Researcher: The surface in question lies on a viral virion structural protein. It is a mix of loops, strand edges and a short helical stretch, with lysines close to greasy side chains. The binder is an antibody Fv, its heavy chain called HC and its light chain LC.

Target: MATRPNIKLLKGVDNNVYALLNAQTGYPAVTVGAALRIQNKGGPDVYIQEGLASIEVNGGTTLTTNKQACTKSDAVGVIATCINNTIINVEVI

Starting binder, the first baseline: VH: QVQLVQSGAEVKKPGASVKVSCKASGYSFRGHSIHWVRQAPGQGLEWMGWIKPSMGLTNFAQIFQGRVTLTRDTSISTAYMDLNRLKSDDTAVYYCARWPGSPPRKLEPIESVWGAGTTVTVSS VL: DIQMTQSPSSLSASVGDRVTITCQASQDVEKLLNWYQQQPGKAPKLLIYDASNLETGVPSRFSGSGSGTDFTFTISSLQPEDIGTYYCQQYDESDTFGGGTKLEIK

Predicted starting complex, target first:
């Protein structure tokens, strides 16, 4: 199975992971709600949370470098936030 | 209507500190970063740092590290920039600005909004 | 630590002229580059975001192109109200403004 390209996360914004996946041209559309494996491929910490709301203080899951987490199979969205621009790898599972 | 309203002009002596406020309205304050940019008389724009209000995450330009503090009070939708150990070359207009929304931008229209600026004069 | 070299530093042109301003980044910033206009006594205004996209309400005579390290901003037909200073800004690592281009109208 060929891996999907890494996604660039922009610092200081709510990065919509499904939308970013679906912005990759030449790859199959990802249905919102598909379960995802998300891995931090860069140095900055990545904060992730299911839903469309901004992550609040003490909210979300923190992914340090190379750590990964999986989302549930019915999330209405996935938000990622970071302190500096970084990259993640995402696979549909 | 999206607006950023800044506090009034300040006159300070060298060695003092200044706190500039930036009150946001017309949008969800928690979800968008506030950037701080200054401009000395006759000079270009100089980025100072940003804060994302929801988590309080901050990032600073290296030359301001240790002198600038960025904070916010989400209950009144206000961001603050504190600059300490002021020098005469800190005399400038200080702007707050809202950073664009979530990527990809075509799903959420991105709107850049700037405050009118706060003049800070540092003189002896 | 990305340096932005903006040129020219100033320029004078006539109404109707095509105006071109360039920015060069010291490293690849992809398309993470914005263009601002600042008129005298006013706060800067975003014109172009992400290298080539027009901000809402900005006239179509303004355009941007480029990717990586080399970026171009163009006014296709200069108007009297376009006076001011133009800045590029990268936001890949930290945020860095170019030195600015002061545009005067003959």
């Amino acid at each position: 199975m060929a891996t999907r390209p890494n996604i660039k996360l922009l610092k200081g914004v709510d990065n919509n992971v499904y939308a970013l996946l679906n912005a990759q041209t030449g790859y199959p559309a990802v249905t919102v709600g598909a379960a995802l494996r998300i891995q931090n491929k860069g140095g900055p910490d990545v904060y992730i949370q299911e839903g469309l709301a901004s992550i609040e203080v003490n909210g979300g899951t923190t992914l340090t470098t190379n750590k990964q987490a999986c989302t549930k199979s019915d999330a209405v969205g996935v938000i990622a936030t970071c302190i500096n621009n970084t990259i993640i790898n995402v696979e549909v599972i | 209507q999206v607006q950023l309203v800044q506090s009034g002009a300040e006159v300070k002596k060298p060695g003092a500190s200044v706190k500039v406020s930036c009150k946001a309205s017309g949008y969800s304050f928690r979800g968008h970063s506030i950037h701080w940019v200054r401009q000395a008389p006759g000079q270009g724009l100089e980025w100072m740092g940003w804060i994302k209000p929801s988590m309080g995450l901050t990032n600073f330009a290296q030359i301001f590290q240790g002198r600038v503090t960025l904070t916010r009070d989400t209950s009144i939708s206000t961001a603050y920039m504190d600059l300490n150990r002021l020098k005469s070359d800190d005399t400038a207009v200080y702007y707050c600005a809202r950073w664009p929304g979530s990527p990809p931008r075509k799903l959420e229209p991105i709107e850049s909004v700037w405050g009118a600026g706060t003049t800070v004069t540092v003189s002896s | 630590d990305i340096q932005m070299t903006q040129s020219p530093s100033s320029l004078s042109a006539s109404v109707g002229d095509r105006v071109t301003i360039t920015c060069q980044a010291s490293q690849d910033v992809e398309k993470l580059l914005n263009w601002y206009q600042q008129q005298p006594g006013k706060a800067p205004k975003l014109l172009i975001y992400d290298a080539s996209n027009l901000e809402t309400g900005v006239p179509s005579r303004f355009s941007g192109s480029g990717s990586g390290t080399d970026f171009t901003f163009t006014i296709s037909s200069l108007q009297p109200e376009d006076i001011g200073t133009y800045y590029c800004q990268q936001y890949d690592e930290s945020d860095t403004f170019g030195g600015g281009t002061k545009l005067e109208i003959k």

What holds the two together?

Modeller: In the model, HC covers target Gly12 to Asp14, Tyr47, and Ile55 to Val57, and its CDR-H3 prolines touch target Leu10, Ala19 and Leu20. HC Arg30 pairs with target Glu56, and HC Lys52 with target Asp14. LC supplies acids: Glu30 and Asp92 face target Lys8, and Asp95 faces target Lys11. Residues are numbered sequentially along each chain. Everything here, structures and binding effects alike, is computed; nothing has been measured.

Researcher: My supervisor wants the first trial checked: with HC p.Trp99Phe and LC p.Ser94Gly, is this a better binder than the baseline?

Modeller: No, they're predicted to be on par, so the baseline stays. HC residue 99, in CDR-H3, has no steady target contact as Trp or Phe. In CDR-L3, the backbone of LC Gly94 gains an H-bond to target Lys11, but LC Leu32 and Tyr91 lose their packing on target Leu10. Gain and loss may simply offset each other.

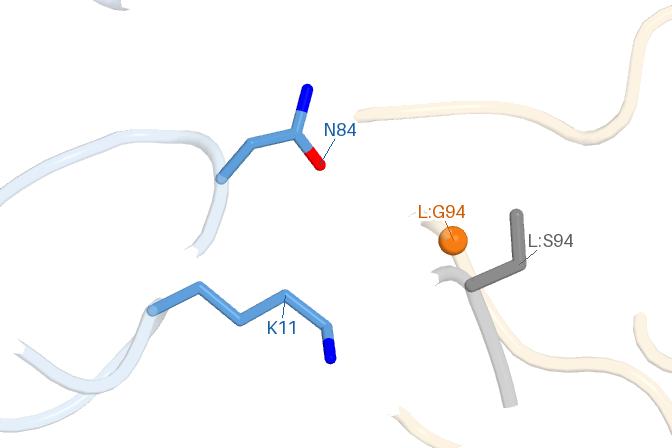
Close-up of LC p.Ser94Gly near target Lys11 and Asn84, with the old side chain gray, the new one orange and the target's residues blue. Here and below, any dashes link polar atoms that lie close in one sampled model; the description keeps to bonds found in a majority of the models.

Researcher: Next trial: HC p.Gly31Leu, HC p.Ser33Ala and LC p.Tyr91Leu. Are they deleterious to binding of the target?

Modeller: No, the prediction is neutral, and the baseline stands. In CDR-H1, Leu31 only grazes target Asp14 and Ser54, as Gly31 does, and Ala33 gives up the serine's H-bond to the backbone of target Gly12. LC Leu91 drops the tyrosine's packing on target Leu10 and its backbone H-bond to target Asn85, but keeps the one to Lys11. A new backbone H-bond from LC Asp92 to Lys11 may compensate in part.

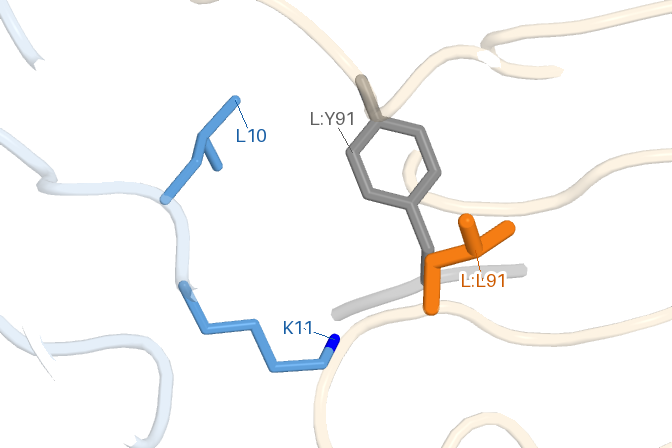
Close-up of LC p.Tyr91Leu beside target Leu10 and Lys11.

Researcher: With HC p.Arg30Lys and HC p.Ser33Ala together, is binding tightened or loosened?

Modeller: Tightened, by the model's estimate; both mutations enter the baseline. HC Lys30 keeps the salt bridge with target Glu56 and also packs against it. Ala33 trades its H-bond for packing on target Gly12. Elsewhere, HC Asn59 loses an H-bond to the backbone of target Ile83, and LC Tyr91 its packing on Leu10, while LC Asp92 gains a backbone H-bond to Lys11. Lysine preserves the positive charge that Glu56 calls for, but the trial cannot divide the credit.

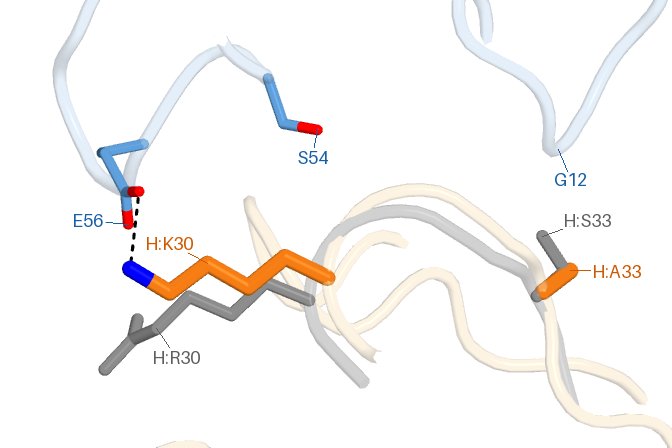
Close-up of HC p.Arg30Lys and HC p.Ser33Ala with target Gly12, Ser54 and Glu56.

Researcher: Now a single mutation in CDR-H2, HC p.Ser54Arg. Is it a better binder than the baseline?

Modeller: No, it's predicted to be a far poorer one, and it is dropped. The side chain of HC Ser54 makes an H-bond to the backbone of target Ile55. With arginine, the model finds no placement it can trust, so there are no new contacts to read. Arginine's bulk is a likely problem where a small residue fits.

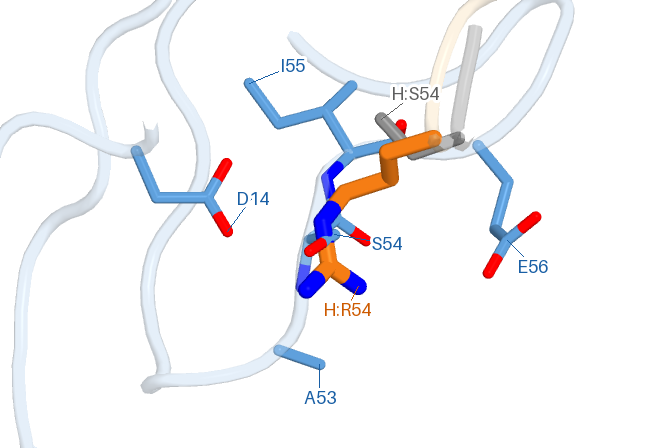
Close-up of HC p.Ser54Arg, laid onto the earlier design's pose, with target Asp14, Ala53, Ser54, Ile55 and Glu56.

Researcher: Is the trio HC p.Ser54Tyr, LC p.Tyr91Phe and LC p.Asp92Asn deleterious?

Modeller: Yes, strongly so in the prediction; the baseline is unchanged. At stake are HC Ser54's H-bond to Ile55, LC Tyr91's backbone H-bond to Lys11, and LC Asp92's salt bridge with target Lys8 and H-bonds to Asn85. None of the three replacements gets a reliable pose. A large side chain is again present at HC 54, and asparagine lacks the charge to pair with Lys8, but the trial cannot separate these effects.

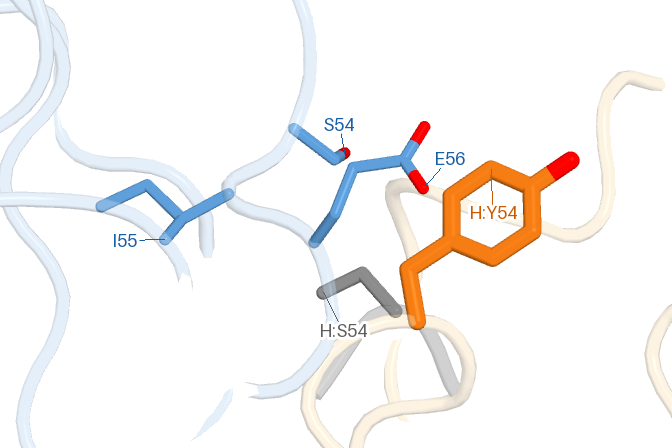
Close-up of HC p.Ser54Tyr with target Ser54, Ile55 and Glu56.

Researcher: With HC p.Pro104Ser and LC p.Asp95Asn, is binding tightened or loosened?

Modeller: Loosened, according to the prediction, so neither is kept. HC Pro104, in CDR-H3, packs on target Ala19 and Leu20; Ser104 holds nothing steadily. LC Asp95 has a salt bridge with target Lys11, and Asn95 has no steady contact. A backbone H-bond to Lys11 merely moves from LC Asp92 to Ser94. Losing greasy contact and a charge pair together plausibly explains the drop, in unknown shares.

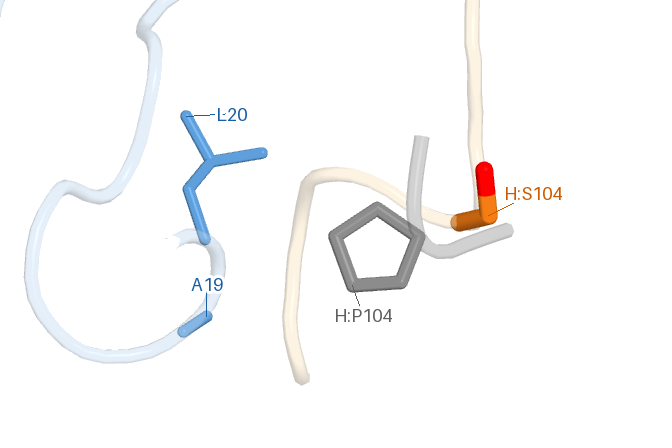
Close-up of HC p.Pro104Ser by target Ala19 and Leu20.

Researcher: The following trial changes the neighbouring residue alone, HC p.Arg105Tyr. Better than the baseline or not?

Modeller: Better, the prediction says, and it becomes part of the baseline. HC Arg105 has no steady target contact. Tyr105 packs on target Leu10 and Leu20, and its side chain makes an H-bond to the backbone of Lys8. HC Pro104 loses its packing on Ala19 in exchange. An aromatic ring with a hydroxyl suits a greasy patch beside exposed backbone, and here the gain belongs to one mutation.

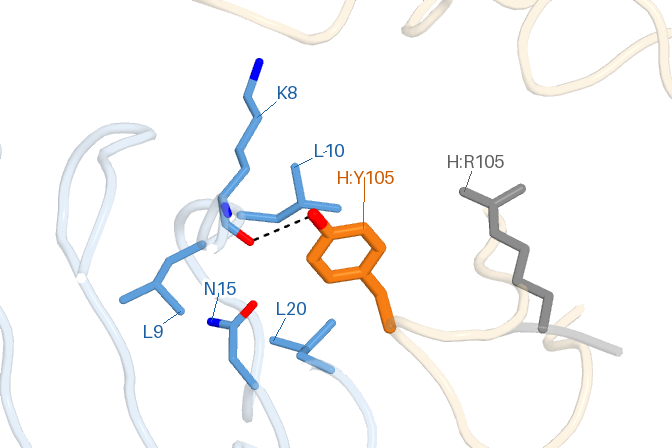
Close-up of HC p.Arg105Tyr, the old binder laid onto the new pose, with target Lys8, Leu9, Leu10, Asn15 and Leu20.

Researcher: LC p.Ser94Gly returns, this time by itself. Is it deleterious?

Modeller: No, it is predicted to be neutral, and the baseline stays. Ser94 has no steady contact, whereas Gly94's backbone gains an H-bond to target Lys11. The contacts don't show why that extra bond brings no benefit.

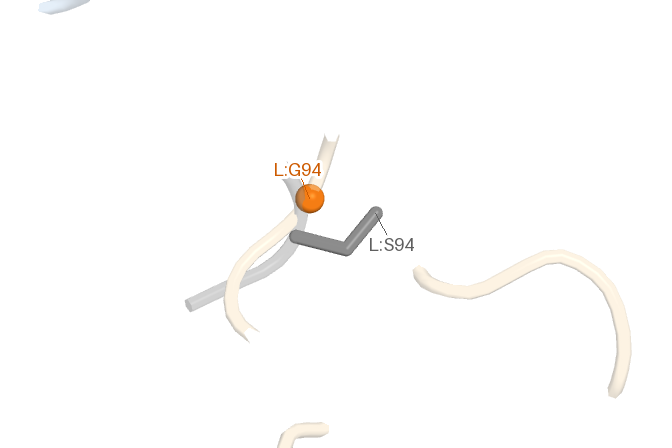
Close-up of LC p.Ser94Gly, with no target residue close enough to be drawn.

Researcher: Take HC p.Asn59Glu with LC p.Tyr91Trp. Tighter or looser?

Modeller: Looser, in the model's view, and both are discarded. HC Asn59, in CDR-H2, swaps its H-bond to target Asn84 for a salt bridge between Glu59 and Lys11. LC Trp91 packs on Leu10 but loses the tyrosine's backbone H-bond to Lys11. The new contacts look reasonable on paper, so they don't fully explain the decline.

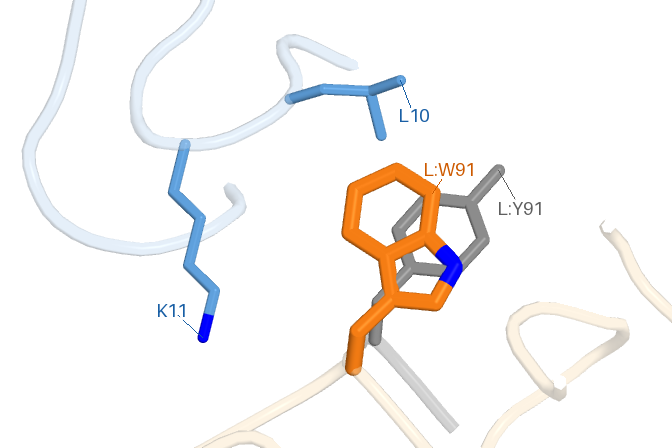
Close-up of LC p.Tyr91Trp with target Leu10 and Lys11.

Researcher: My supervisor's next query is HC p.Ser54Gly, LC p.Asp92Glu and LC p.Glu93Asp. Is that the better binder?

Modeller: Yes, by prediction, and all three join the baseline. HC Gly54 gives up the H-bond to Ile55 and sits only lightly against target Ile55 to Val57. LC Glu92 retains the salt bridge with Lys8 and the H-bonds to Asn85, and LC Asp93 gains an H-bond to Asn84. HC Ala33 and Met55 add backbone-to-backbone H-bonds with target Gly12 and Ile55, while HC Asn59 lets go of Asn84. Glutamate keeps the charge that Lys8 attracts, though no single mutation can claim the improvement.

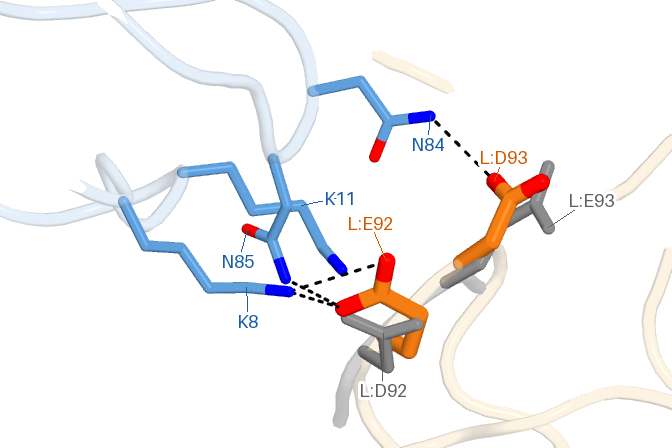
Close-up of LC p.Asp92Glu and LC p.Glu93Asp with target Lys8, Lys11, Asn84 and Asn85.

Researcher: Are LC p.Tyr91Asn and LC p.Asp95Ser deleterious?

Modeller: Yes, severely, as modelled; the baseline holds. Tyr91 packs on Leu10 and makes backbone H-bonds to Lys11 and Asn85, while Asp95 has its salt bridge with Lys11. Neither replacement settles into a dependable pose. Serine cannot supply the lost negative charge, which may contribute.

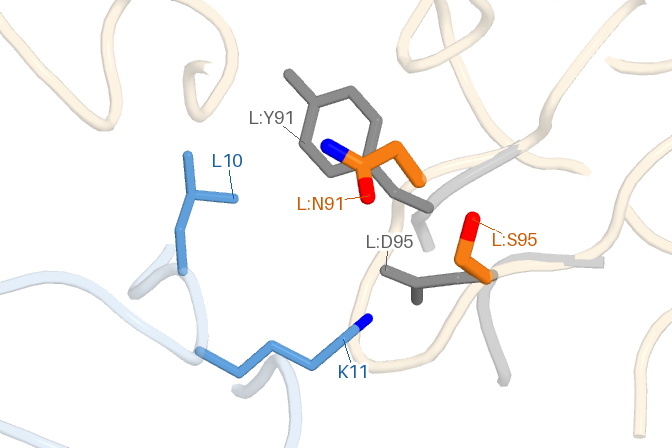
Close-up of LC p.Tyr91Asn and LC p.Asp95Ser, laid onto the earlier design's pose, with target Leu10 and Lys11.

Researcher: And HC p.Pro104Gln with LC p.Glu92Ser: tightened or loosened?

Modeller: Loosened a great deal, the prediction suggests, so the baseline remains. HC Pro104 packs on target Leu20 and Ala23; Gln104 has only a faint touch on Leu20. LC Ser92 keeps a backbone H-bond to Asn85 but loses the salt bridge with Lys8. HC Tyr105 also loses its H-bond to the backbone of Lys8. Polar glutamine probably suits the greasy patch poorly, but the share of each mutation is unknown.

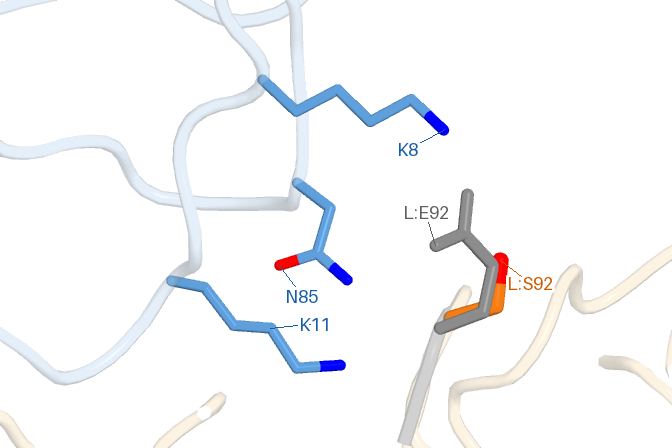
Close-up of LC p.Glu92Ser with target Lys8, Lys11 and Asn85.

Researcher: Does HC p.Leu57Arg with LC p.Glu92Tyr beat the baseline?

Modeller: No, it is predicted to be much poorer, and neither is retained. HC Leu57, in CDR-H2, packs on target Tyr47, and LC Glu92 bonds with Lys8 and Asn85. The model can't place either new side chain with confidence. Tyrosine has no negative charge for Lys8, one possible reason among several.

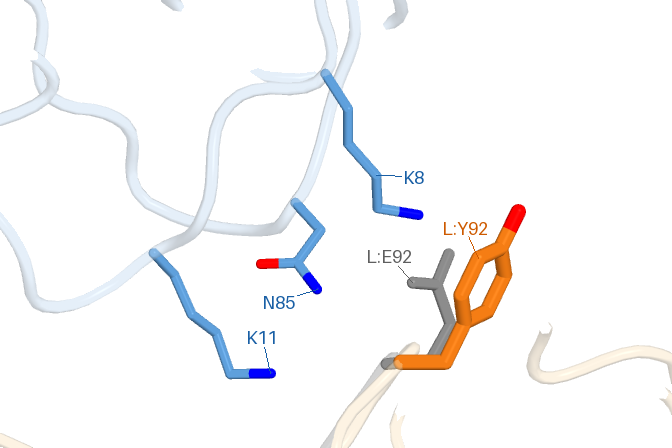
Close-up of LC p.Glu92Tyr, laid onto the earlier design's pose, with target Lys8, Lys11 and Asn85.

Researcher: Is LC p.Tyr91Arg, alone, deleterious?

Modeller: No, neutral in the prediction; the baseline is not replaced. Arg91 loses the packing on Leu10 but keeps the backbone H-bonds to Lys11 and Asn85, and LC Glu92 adds one to Lys11. The preserved backbone bonds may be why the swap is tolerated.

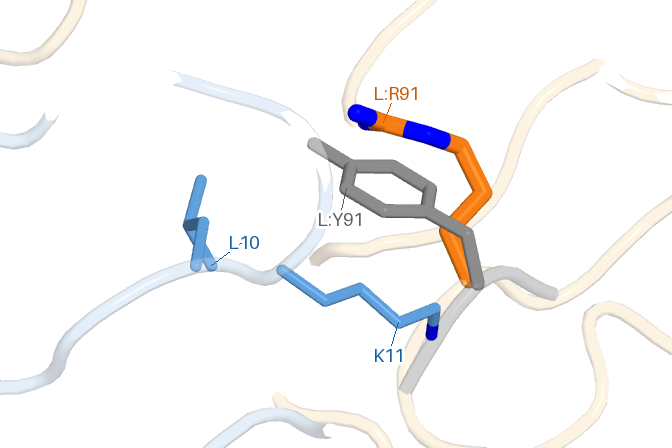
Close-up of LC p.Tyr91Arg with target Leu10 and Lys11.

Researcher: With HC p.Gly31Ile, does binding tighten or loosen?

Modeller: Seemingly neither, as computed, and the baseline stays. Gly31 and Ile31 both lie loosely near target Gly12 to Asp14 and Ser54. The larger greasy side chain finds no firm partner, which fits the level result.

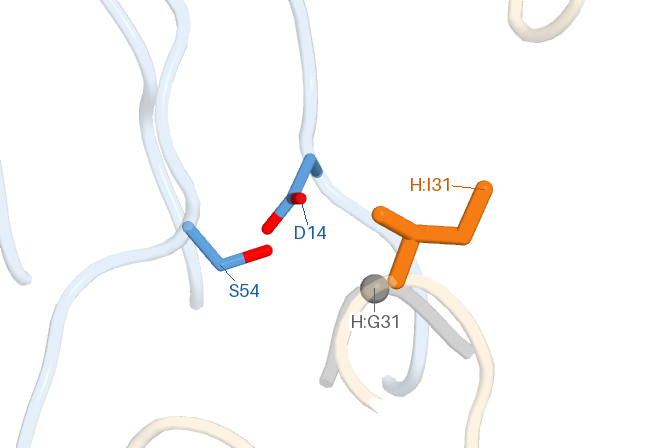
Close-up of HC p.Gly31Ile near target Asp14 and Ser54.

Researcher: Which design is the overall best?

Modeller: The one carrying HC p.Arg30Lys, p.Ser33Ala, p.Ser54Gly and p.Arg105Tyr, with LC p.Asp92Glu and p.Glu93Asp. It is predicted to bind far better than the start.

Final binder: VH: QVQLVQSGAEVKKPGASVKVSCKASGYSFKGHAIHWVRQAPGQGLEWMGWIKPGMGLTNFAQIFQGRVTLTRDTSISTAYMDLNRLKSDDTAVYYCARWPGSPPYKLEPIESVWGAGTTVTVSS VL: DIQMTQSPSSLSASVGDRVTITCQASQDVEKLLNWYQQQPGKAPKLLIYDASNLETGVPSRFSGSGSGTDFTFTISSLQPEDIGTYYCQQYEDSDTFGGGTKLEIK

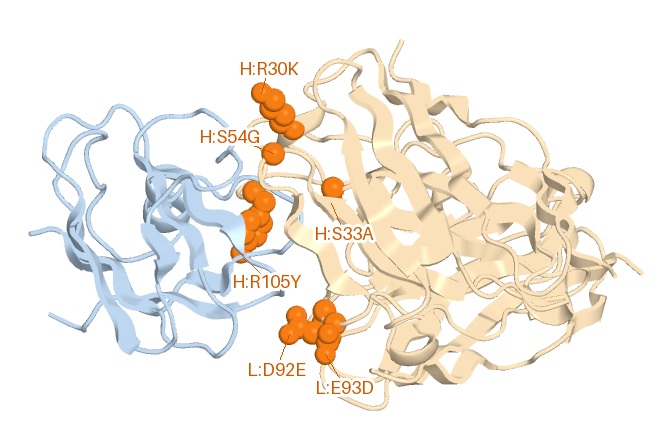
The whole final complex, target pale blue and binder pale orange, with the side chains that differ from the start as orange spheres.

Researcher: So what does this target want from a binder?

Modeller: The predictions favor acids on LC facing the lysines: Glu92 for Lys8 and Asp95 for Lys11. Every uncharged replacement there sits in a losing trial, though always with other mutations. LC Glu30 also pairs with Lys8, but is never varied.

On HC, the clearest lesson is Tyr105, which gains by itself on the Leu10 and Leu20 patch. Pro104 beside it is best left greasy; serine and glutamine both appear in losing pairs. Position 54 wants something small: arginine alone is very costly, tyrosine fails in company, and glycine sits in a winning set. A positive residue at 30 suits Glu56, and Leu57 on Tyr47 is best not exchanged for arginine, though that evidence is also shared.

LC 91 tolerates arginine, so its backbone bonds may matter more than its ring. Filling HC 31 or putting glycine at LC 94 is expected to bring little.